# Mutating a minibinder against a histidine phosphatase

An arginine set on a strand, amid residues otherwise drawn from helices and loops, distinguished the site studied here. It belonged to a histidine phosphatase family protein from Candidatus Saccharibacteria, the target of a 70-residue minibinder.

Target sequence: MNVYVLRHGQTNWNAKKVVQGKMNESHLDETGIKQATAIREKLLNNVFDAVLVSPLHRAQETAKIVNNGIRKYDIDERLTERSYGDFEGHNYDIYPNYDDLWDYSIVDTSKIGNIESVKAFFDRIHDVINELKTKYPDGNVLLICHGGVCRAVHYLNEGFDNETDLLQFHANNCQLDIYEF

Starting binder: QFPVPLEEAERAAKLTSEEVAKLSPAELDEKLALRGMYFFGERYQKLAREAGGRMTAEELIDELRARLFE

Predicted starting complex, target first:
């Protein structure tokens, strides 16, 4: 199965360096619309057995442009961005110690802003991948989602352990990565 | 290569809220950059090399902070 993973286009909150997470107030800016339009052209001749999209507005806006009213898609709640809890809606520079944010071994996040643990986040993304592999073992699928989801898919494909530096992978806005599962 | 002594970057990373409140705007910008360089360490140096001189220290640190919350 081939999994195409697309991060949503740039938002007004990306440009202002504000933590988004599960917050749904941001919208694609002019740059984000241009990015999504370029991906539409890149995928023009691609056929997908499934297209799943995060319920968050920024992913839905990206999907509307990329799918161009031609491709049908389903909303999947499991593709929602990682919850950043108490950090959401704040500027990135508020918090001086970030080592714990992407530590897979930390399950109790009550001391780091009540963020969704990396394990809980990866588990719900892995569940999507396993369901799609059962349904489309030799198919092509498109996920339109977020930076955290792109990171999750990358490491679920490459492999990782408790000592893996999960910050080594980064997906730019409207970056498209393709994985074989 | 780290652009300043590691000890200087470490001191900037350990400034208290009270000490930060006494800084001028220019001093604050410098201390925030040093704090970011110390915290990100090798990740900062890797991104700086990839940028090839096209990004300021502040821009590099802002990018790395954004990657924590993507």
């Amino acid at each position: 199965m081939n999994v195409y993973v697309l991060r949503h286009g740039q938002t007004n909150w990306n440009a202002k360096k504000v933590v988004q997470g599960k917050m749904n107030e941001s919208h694609l800016d002019e740059t984000g619309i241009k990015q999504a339009t370029a991906i539409r052209e890149k995928l023009l001749n691609n056929v997908f057995d499934a297209v799943l999209v995060s319920p968050l507005h920024r992913a839905q806006e990206t999907a509307k442009i990329v799918n161009n009213g031609i491709r049908k898609y389903d909303i999947d709640e499991r593709l929602t961005e990682r919850s950043y809890g108490d950090f959401e809606g704040h500027n990135y520079d508020i918090y001086p110690n970030y080592d714990d944010l992407w530590d897979y071994s930390i399950v109790d996040t009550s001391k780091i802003g009540n963020i969704e643990s990396v394990k809980a986040f990866f588990d719900r993304i892995h569940d999507v991948i396993n369901e799609l592999k059962t349904k489309y073992p030799d198919g092509n699928v498109l996920l339109i989602c977020h930076g955290g989801v792109c990171r999750a898919v990358h490491y679920l494909n490459e492999g990782f352990d408790n000592e893996t530096d999960l910050l080594q992978f980064h997906a730019n806005n409207c970056q498209l990565d393709i994985y074989e599962f | 290569q780290f652009p300043v002594p590691l000890e200087e970057a470490e001191r900037a990373a350990k400034l208290t809220s009270e000490e930060v409140a006494k800084l001028s705007p220019a001093e604050l910008d410098e201390k925030l950059a040093l704090r970011g360089m110390y915290f990100f360490g090798e990740r900062y140096q890797k991104l700086a090399r990839e940028a090839g001189g096209r990004m300021t220290a502040e821009e590099l640190i802002d990018e790395l902070r954004a990657r924590l919350f993507e």

All structures and outcomes came from computation, and none from measurement. Each variant was made from, and compared with, the best binder so far, called the parent sequence.

## Variant 1: K46->D

Under K46->D, predicted binding was essentially unaffected. The mutation reversed a charge on binder helix 3, but neither design could be placed reliably on the target. The starting binder remained the parent sequence.

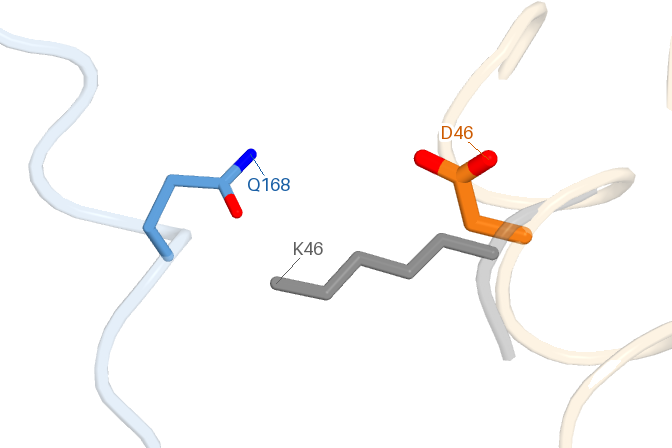
K46->D is shown near target Q168, with the old side chain gray, the new one orange and target residues blue. Here and below, any dashes link polar atoms that lie close in one sampled model; the text goes by what most predictions agree on, which may be fewer bonds.

## Variant 2: R43->M, D62->N, R65->V and F69->E

Relative to the parent sequence, R43->M, D62->N, R65->V and F69->E weakened predicted binding. They removed three charges from helices 3 and 4 and replaced an aromatic ring with an acid. Without a dependable pose, the cause stayed unclear.

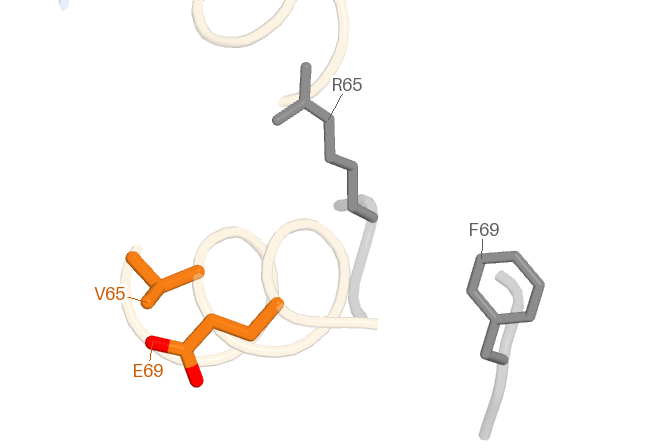
F69->E and R65->V are shown with the old binder laid onto the new pose.

## Variant 3: R43->Q

In the presence of R43->Q, modelled binding appeared unchanged. Glutamine kept this helix 3 position polar while removing its charge, and the binder's placement remained uncertain.

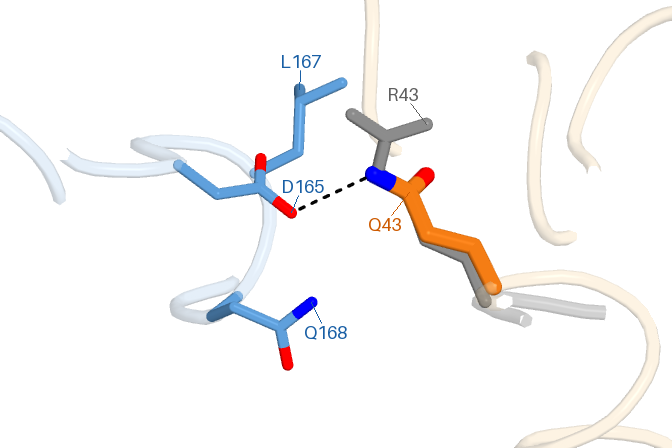
R43->Q is shown with target D165, L167 and Q168.

## Variant 4: D62->E and R65->P

With D62->E and R65->P in place, predicted binding was worse than the parent sequence's. Proline lacks a backbone amide hydrogen and may have disturbed helix 4, but it was not tested alone, and no reliable contacts were available.

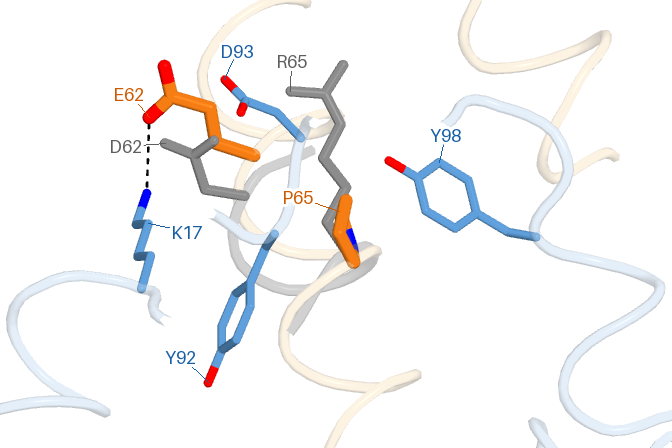
R65->P and D62->E are shown with target K17, Y92, D93 and Y98.

## Variant 5: K46->R

Under K46->R, computed binding was about the same. Arginine preserved the positive charge on helix 3, and the pose stayed unresolved.

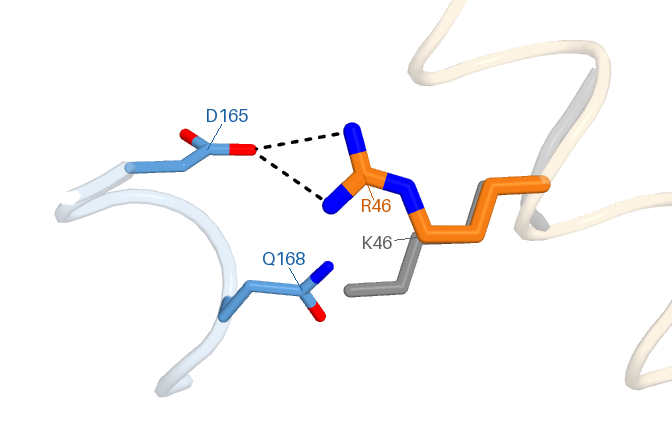
K46->R is shown near target D165 and Q168, with the old binder superimposed on the new pose.

## Variant 6: K46->H

After K46->H, predicted binding persisted unchanged, again without a trustworthy pose. Acidic, basic and largely neutral side chains had now fared alike at this position.

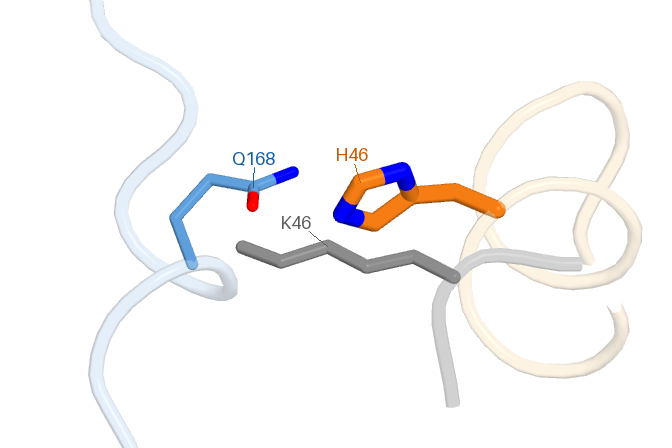
K46->H is shown with target Q168.

## Variant 7: R67->A and F69->I

In the presence of R67->A and F69->I, modelled binding appeared diminished. Helix 4 lost a positive charge and an aromatic ring, but the complex was too uncertain to show which mattered.

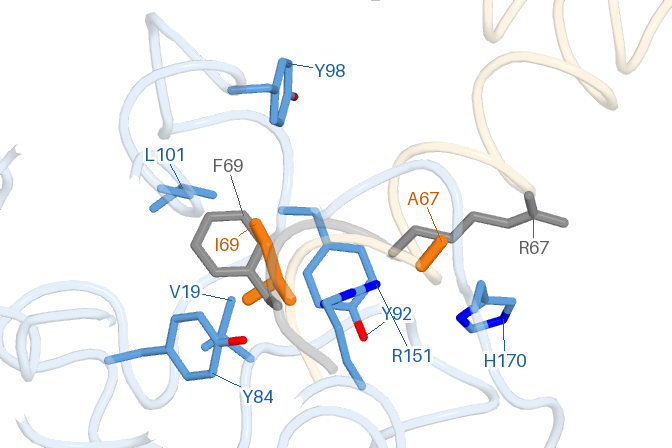
F69->I and R67->A are shown with target residues including Y84, Y98, R151 and H170.

## Variant 8: F69->M and E70->Y

With F69->M and E70->Y in place, the binder was predicted to engage the target better, and it became the parent sequence.

A credible pose emerged. M69, at the end of helix 4, nestled against target V19, Y84, F87 and L101, a hydrophobic group suited to methionine. The terminal Y70 lay against target R7, E81, Y84, W102, G147, G148, R151 and H170, hydrogen-bonding to the last two. Its backbone also bonded to target Y84 and the backbones of Q20 and G21. Neither mutation could be credited separately.

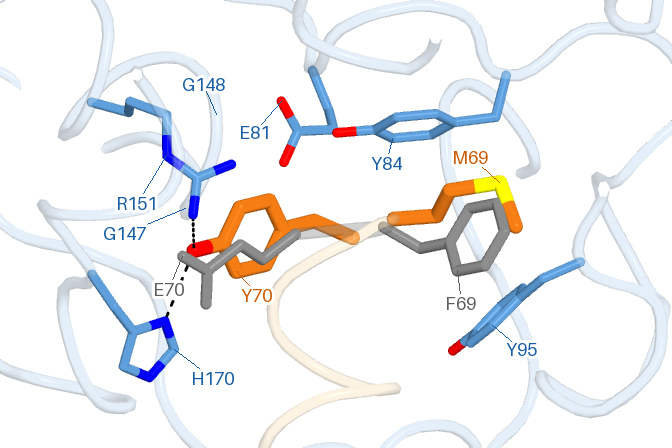
E70->Y and F69->M are shown with target residues including E81, Y84, R151 and H170.

## Variant 9: F39->R

Under F39->R, predicted binding was better, and the mutation was carried forward.

On helix 3, F39 had rested against target Y98. Arginine instead touched target D165 and hydrogen-bonded to the backbone of E163, while binder R35 gained a salt bridge to target D103. Positive charge probably suited this acidic region, outweighing the contacts lost by binder K46, D62 and Y70 with target Q168, K17 and W102, respectively.

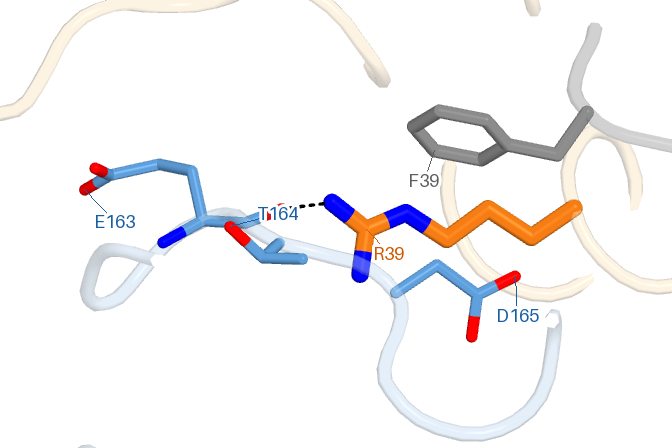
F39->R is shown near target E163, T164 and D165, with the old binder laid onto the new pose.

## Variant 10: R35->Q, E63->A, L68->F and Y70->E

Relative to the parent sequence, R35->Q, E63->A, L68->F and Y70->E made predicted binding far worse, and the pose became unreliable.

Binder R35 had paired with target D103, whereas binder E63 had only grazed target H170. Binder L68 had fitted against target Y98, L101 and L167, and Y70 had supplied the terminal contacts. With so much altered together, the loss could not be assigned to one mutation.

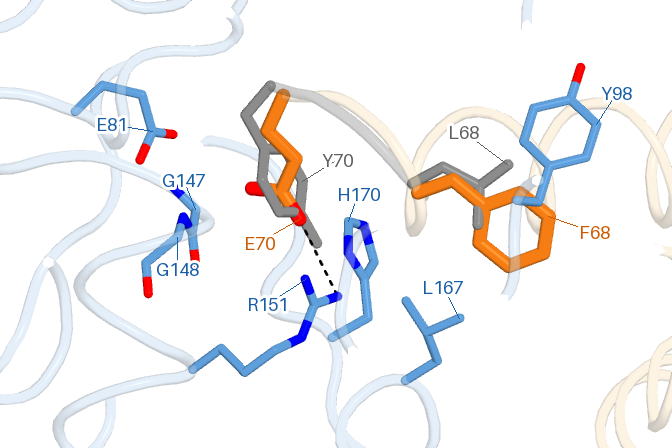
Y70->E and L68->F are shown with target residues including E81, Y98, R151 and L167.

## Variant 11: L32->R, L68->A, M69->F and Y70->E

In the presence of L32->R, L68->A, M69->F and Y70->E, modelled binding appeared enhanced. All four entered the parent sequence, restoring the original last two residues.

On helix 3, L32 had made no lasting contact, but R32 formed a salt bridge with target D103, hydrogen-bonded to S105 and touched I106. The smaller A68 gave up target L101 but kept Y98 and L167, and its backbone bonded to Y84 as well as W102. F69 retained methionine's partners and added target Y92 and Y98, plausibly a good setting for an aromatic ring. E70 traded much of tyrosine's network for a salt bridge with target R7.

Elsewhere, binder K31, K46 and R65 gained polar contacts with target E163, Q168 and Y98, respectively, while binder R43 lost its bridge to target D99. Y70->E had now accompanied both a loss and a gain, showing how little a combined result says about one mutation.

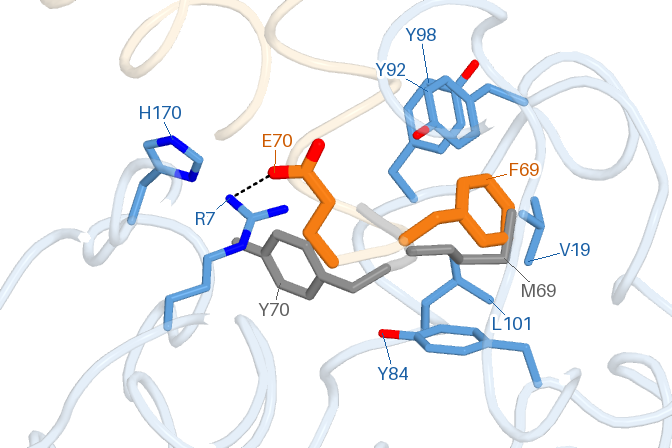
Y70->E and M69->F are shown with target residues including R7, Y84, Y92 and Y98.

## Variant 12: R65->I

With R65->I in place, the target was predicted to be engaged about as well as before. This helix 4 position lost its hydrogen bond to target Y98 but lay against both Y98 and Y92, perhaps an even trade. The parent sequence kept R65.

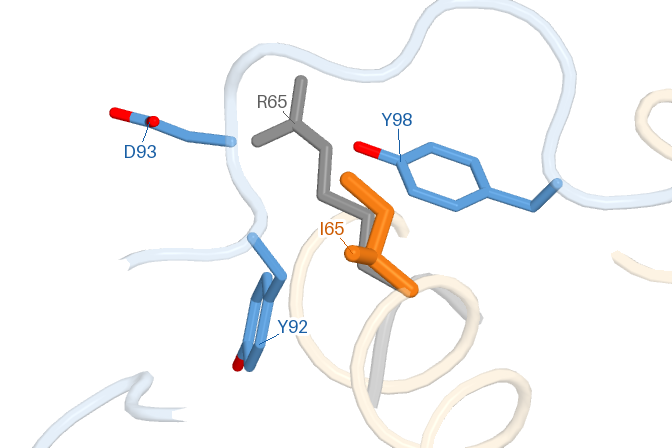
R65->I is shown with target Y92, D93 and Y98.

## Variant 13: R65->I and E70->Q

Under R65->I and E70->Q, predicted binding was essentially unaffected, and neither was kept. I65 again met target Y92 and Y98. Q70 replaced the salt bridge to target R7 with a hydrogen bond, suggesting that a neutral amide could also partner this arginine.

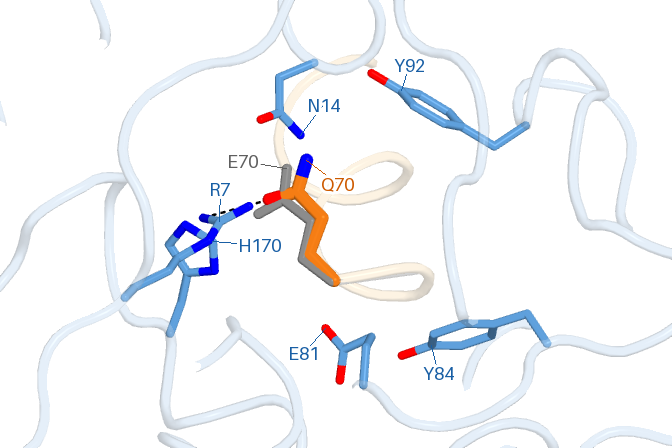
E70->Q is shown with target R7, N14, E81, Y84, Y92 and H170.

## Variant 14: K31->R

Relative to the parent sequence, K31->R improved predicted binding, and it was retained. Both side chains formed a salt bridge from helix 3 to target E163, and binder R32 lost its hydrogen bond to target S105. Arginine's broad guanidinium group may pair better with a carboxylate, but the contacts alone did not explain the gain.

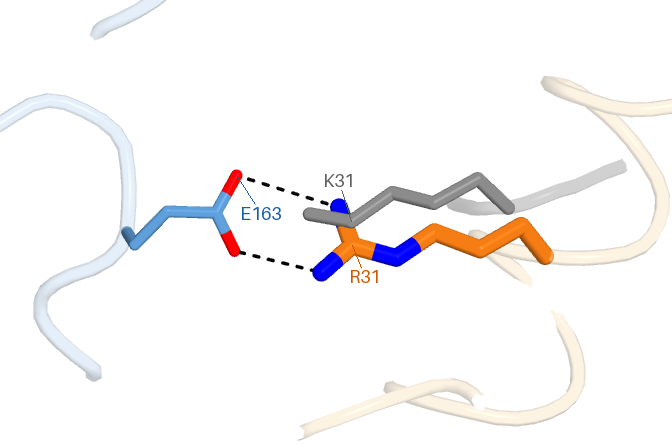
K31->R is shown with target E163.

## Variant 15: R32->G

In the presence of R32->G, modelled binding appeared greatly diminished. Glycine lost the contacts with target D103 and I106. Binder R31 and R35 also lost salt bridges, although R43 regained one with target D99. R32 therefore seemed to support a wider charged network, and glycine may also have loosened helix 3.

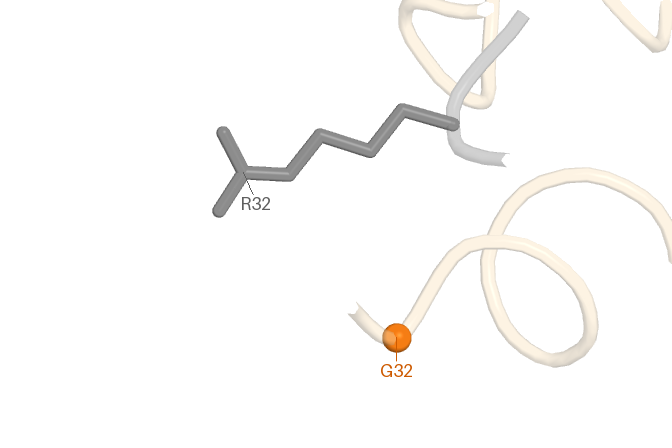
R32->G is shown with the old binder superimposed on the new pose.

## Variant 16: R32->E and G36->M

With R32->E and G36->M in place, predicted engagement was worse. M36 leaned on target D99, which glycine had scarcely reached, but E32 held neither target D103 nor I106. Binder R35 lost its bridges to target D99 and D103, and binder R43 replaced R39 as a partner of D99. Repulsion between acids was a plausible cause, though crowding by methionine could not be excluded.

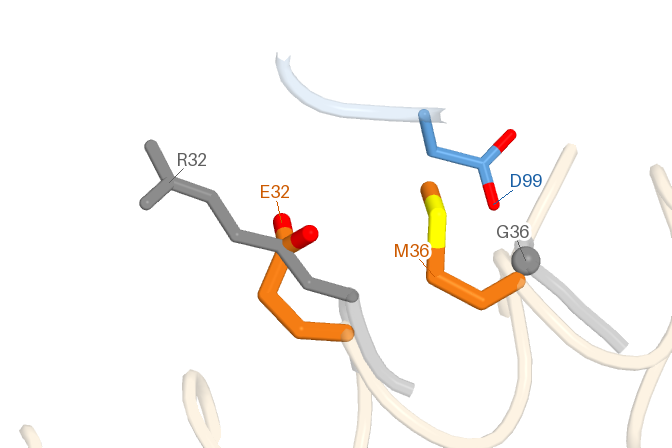
R32->E and G36->M are shown near target D99, with the old binder laid onto the new pose.

## Variant 17: R35->W, R39->I, F40->Y and R43->H

Under R35->W, R39->I, F40->Y and R43->H, predicted binding was far worse.

Together, the three helix 3 arginines had formed salt bridges with target D99, D103, E163 and D165. W35 found no stable partner, I39 and Y40 lay against target Y98, and H43 offered target D165 a hydrogen bond in place of a bridge. Binder E42 also came near that acid. Lost charge complementarity was the likely explanation, although no mutation was isolated.

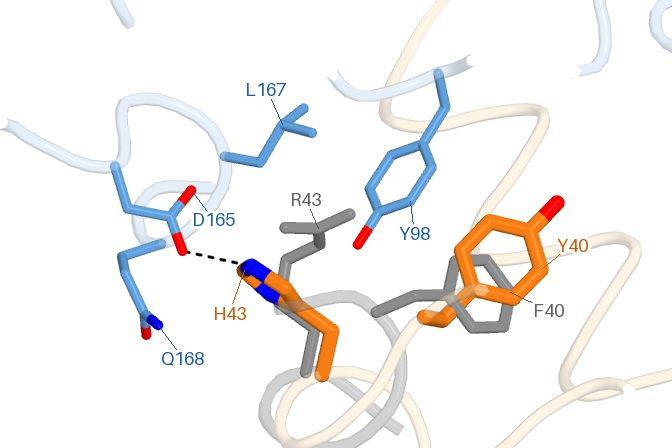
R43->H and F40->Y are shown with target Y98, D165, L167 and Q168.

## Variant 18: E70->Q

After E70->Q alone, predicted binding persisted about unchanged. A hydrogen bond again replaced the salt bridge to target R7, and bonds to target Y84 and H170 gave way to one from the binder's backbone to target R151. The side-chain charge seemed dispensable, but the parent sequence kept E70.

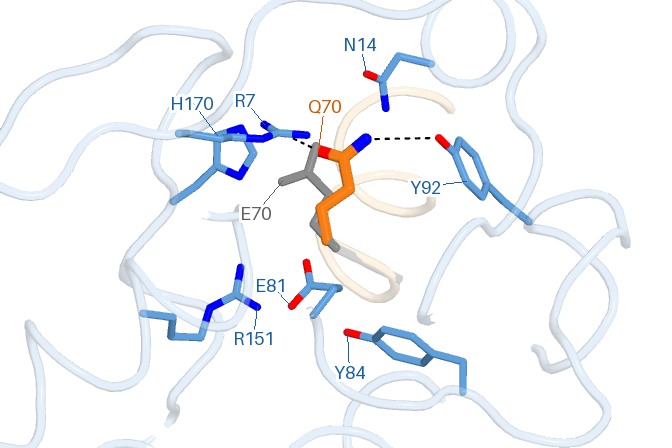
E70->Q is shown with target residues including R7, Y84, R151 and H170.

## What the predictions favored

Variant 14 was the best design overall, with a confidently modelled interface and far better predicted binding than the starting binder.

Final sequence: QFPVPLEEAERAAKLTSEEVAKLSPAELDERRALRGMYRFGERYQKLAREAGGRMTAEELIDELRARAFE

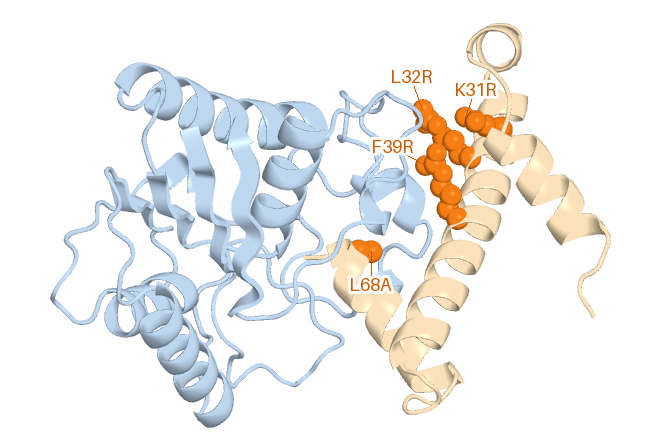
The final complex is shown with the target pale blue, the binder pale orange and side chains differing from the start as orange spheres.

The predictions favored a positive face on binder helix 3, with arginines at 31, 32, 35, 39 and 43 meeting target D99, D103, E163 and D165. Single mutations supported positions 31, 32 and 39, while the case for 35 and 43 rested on contacts and combined changes.

Near the binder's end, the favored design placed a small residue at 68 and phenylalanine at 69, the latter in the target's tyrosine-rich hydrophobic pocket. Glutamate or glutamine at 70 served as a partner for target R7, and position 65 accepted arginine or isoleucine beside target Y92 and Y98.

The predictions argued against glycine at 32 and, less directly, against proline in helix 4, an acid at 32, or exchanging the helix 3 arginines for uncharged side chains where they faced the target's acidic patch.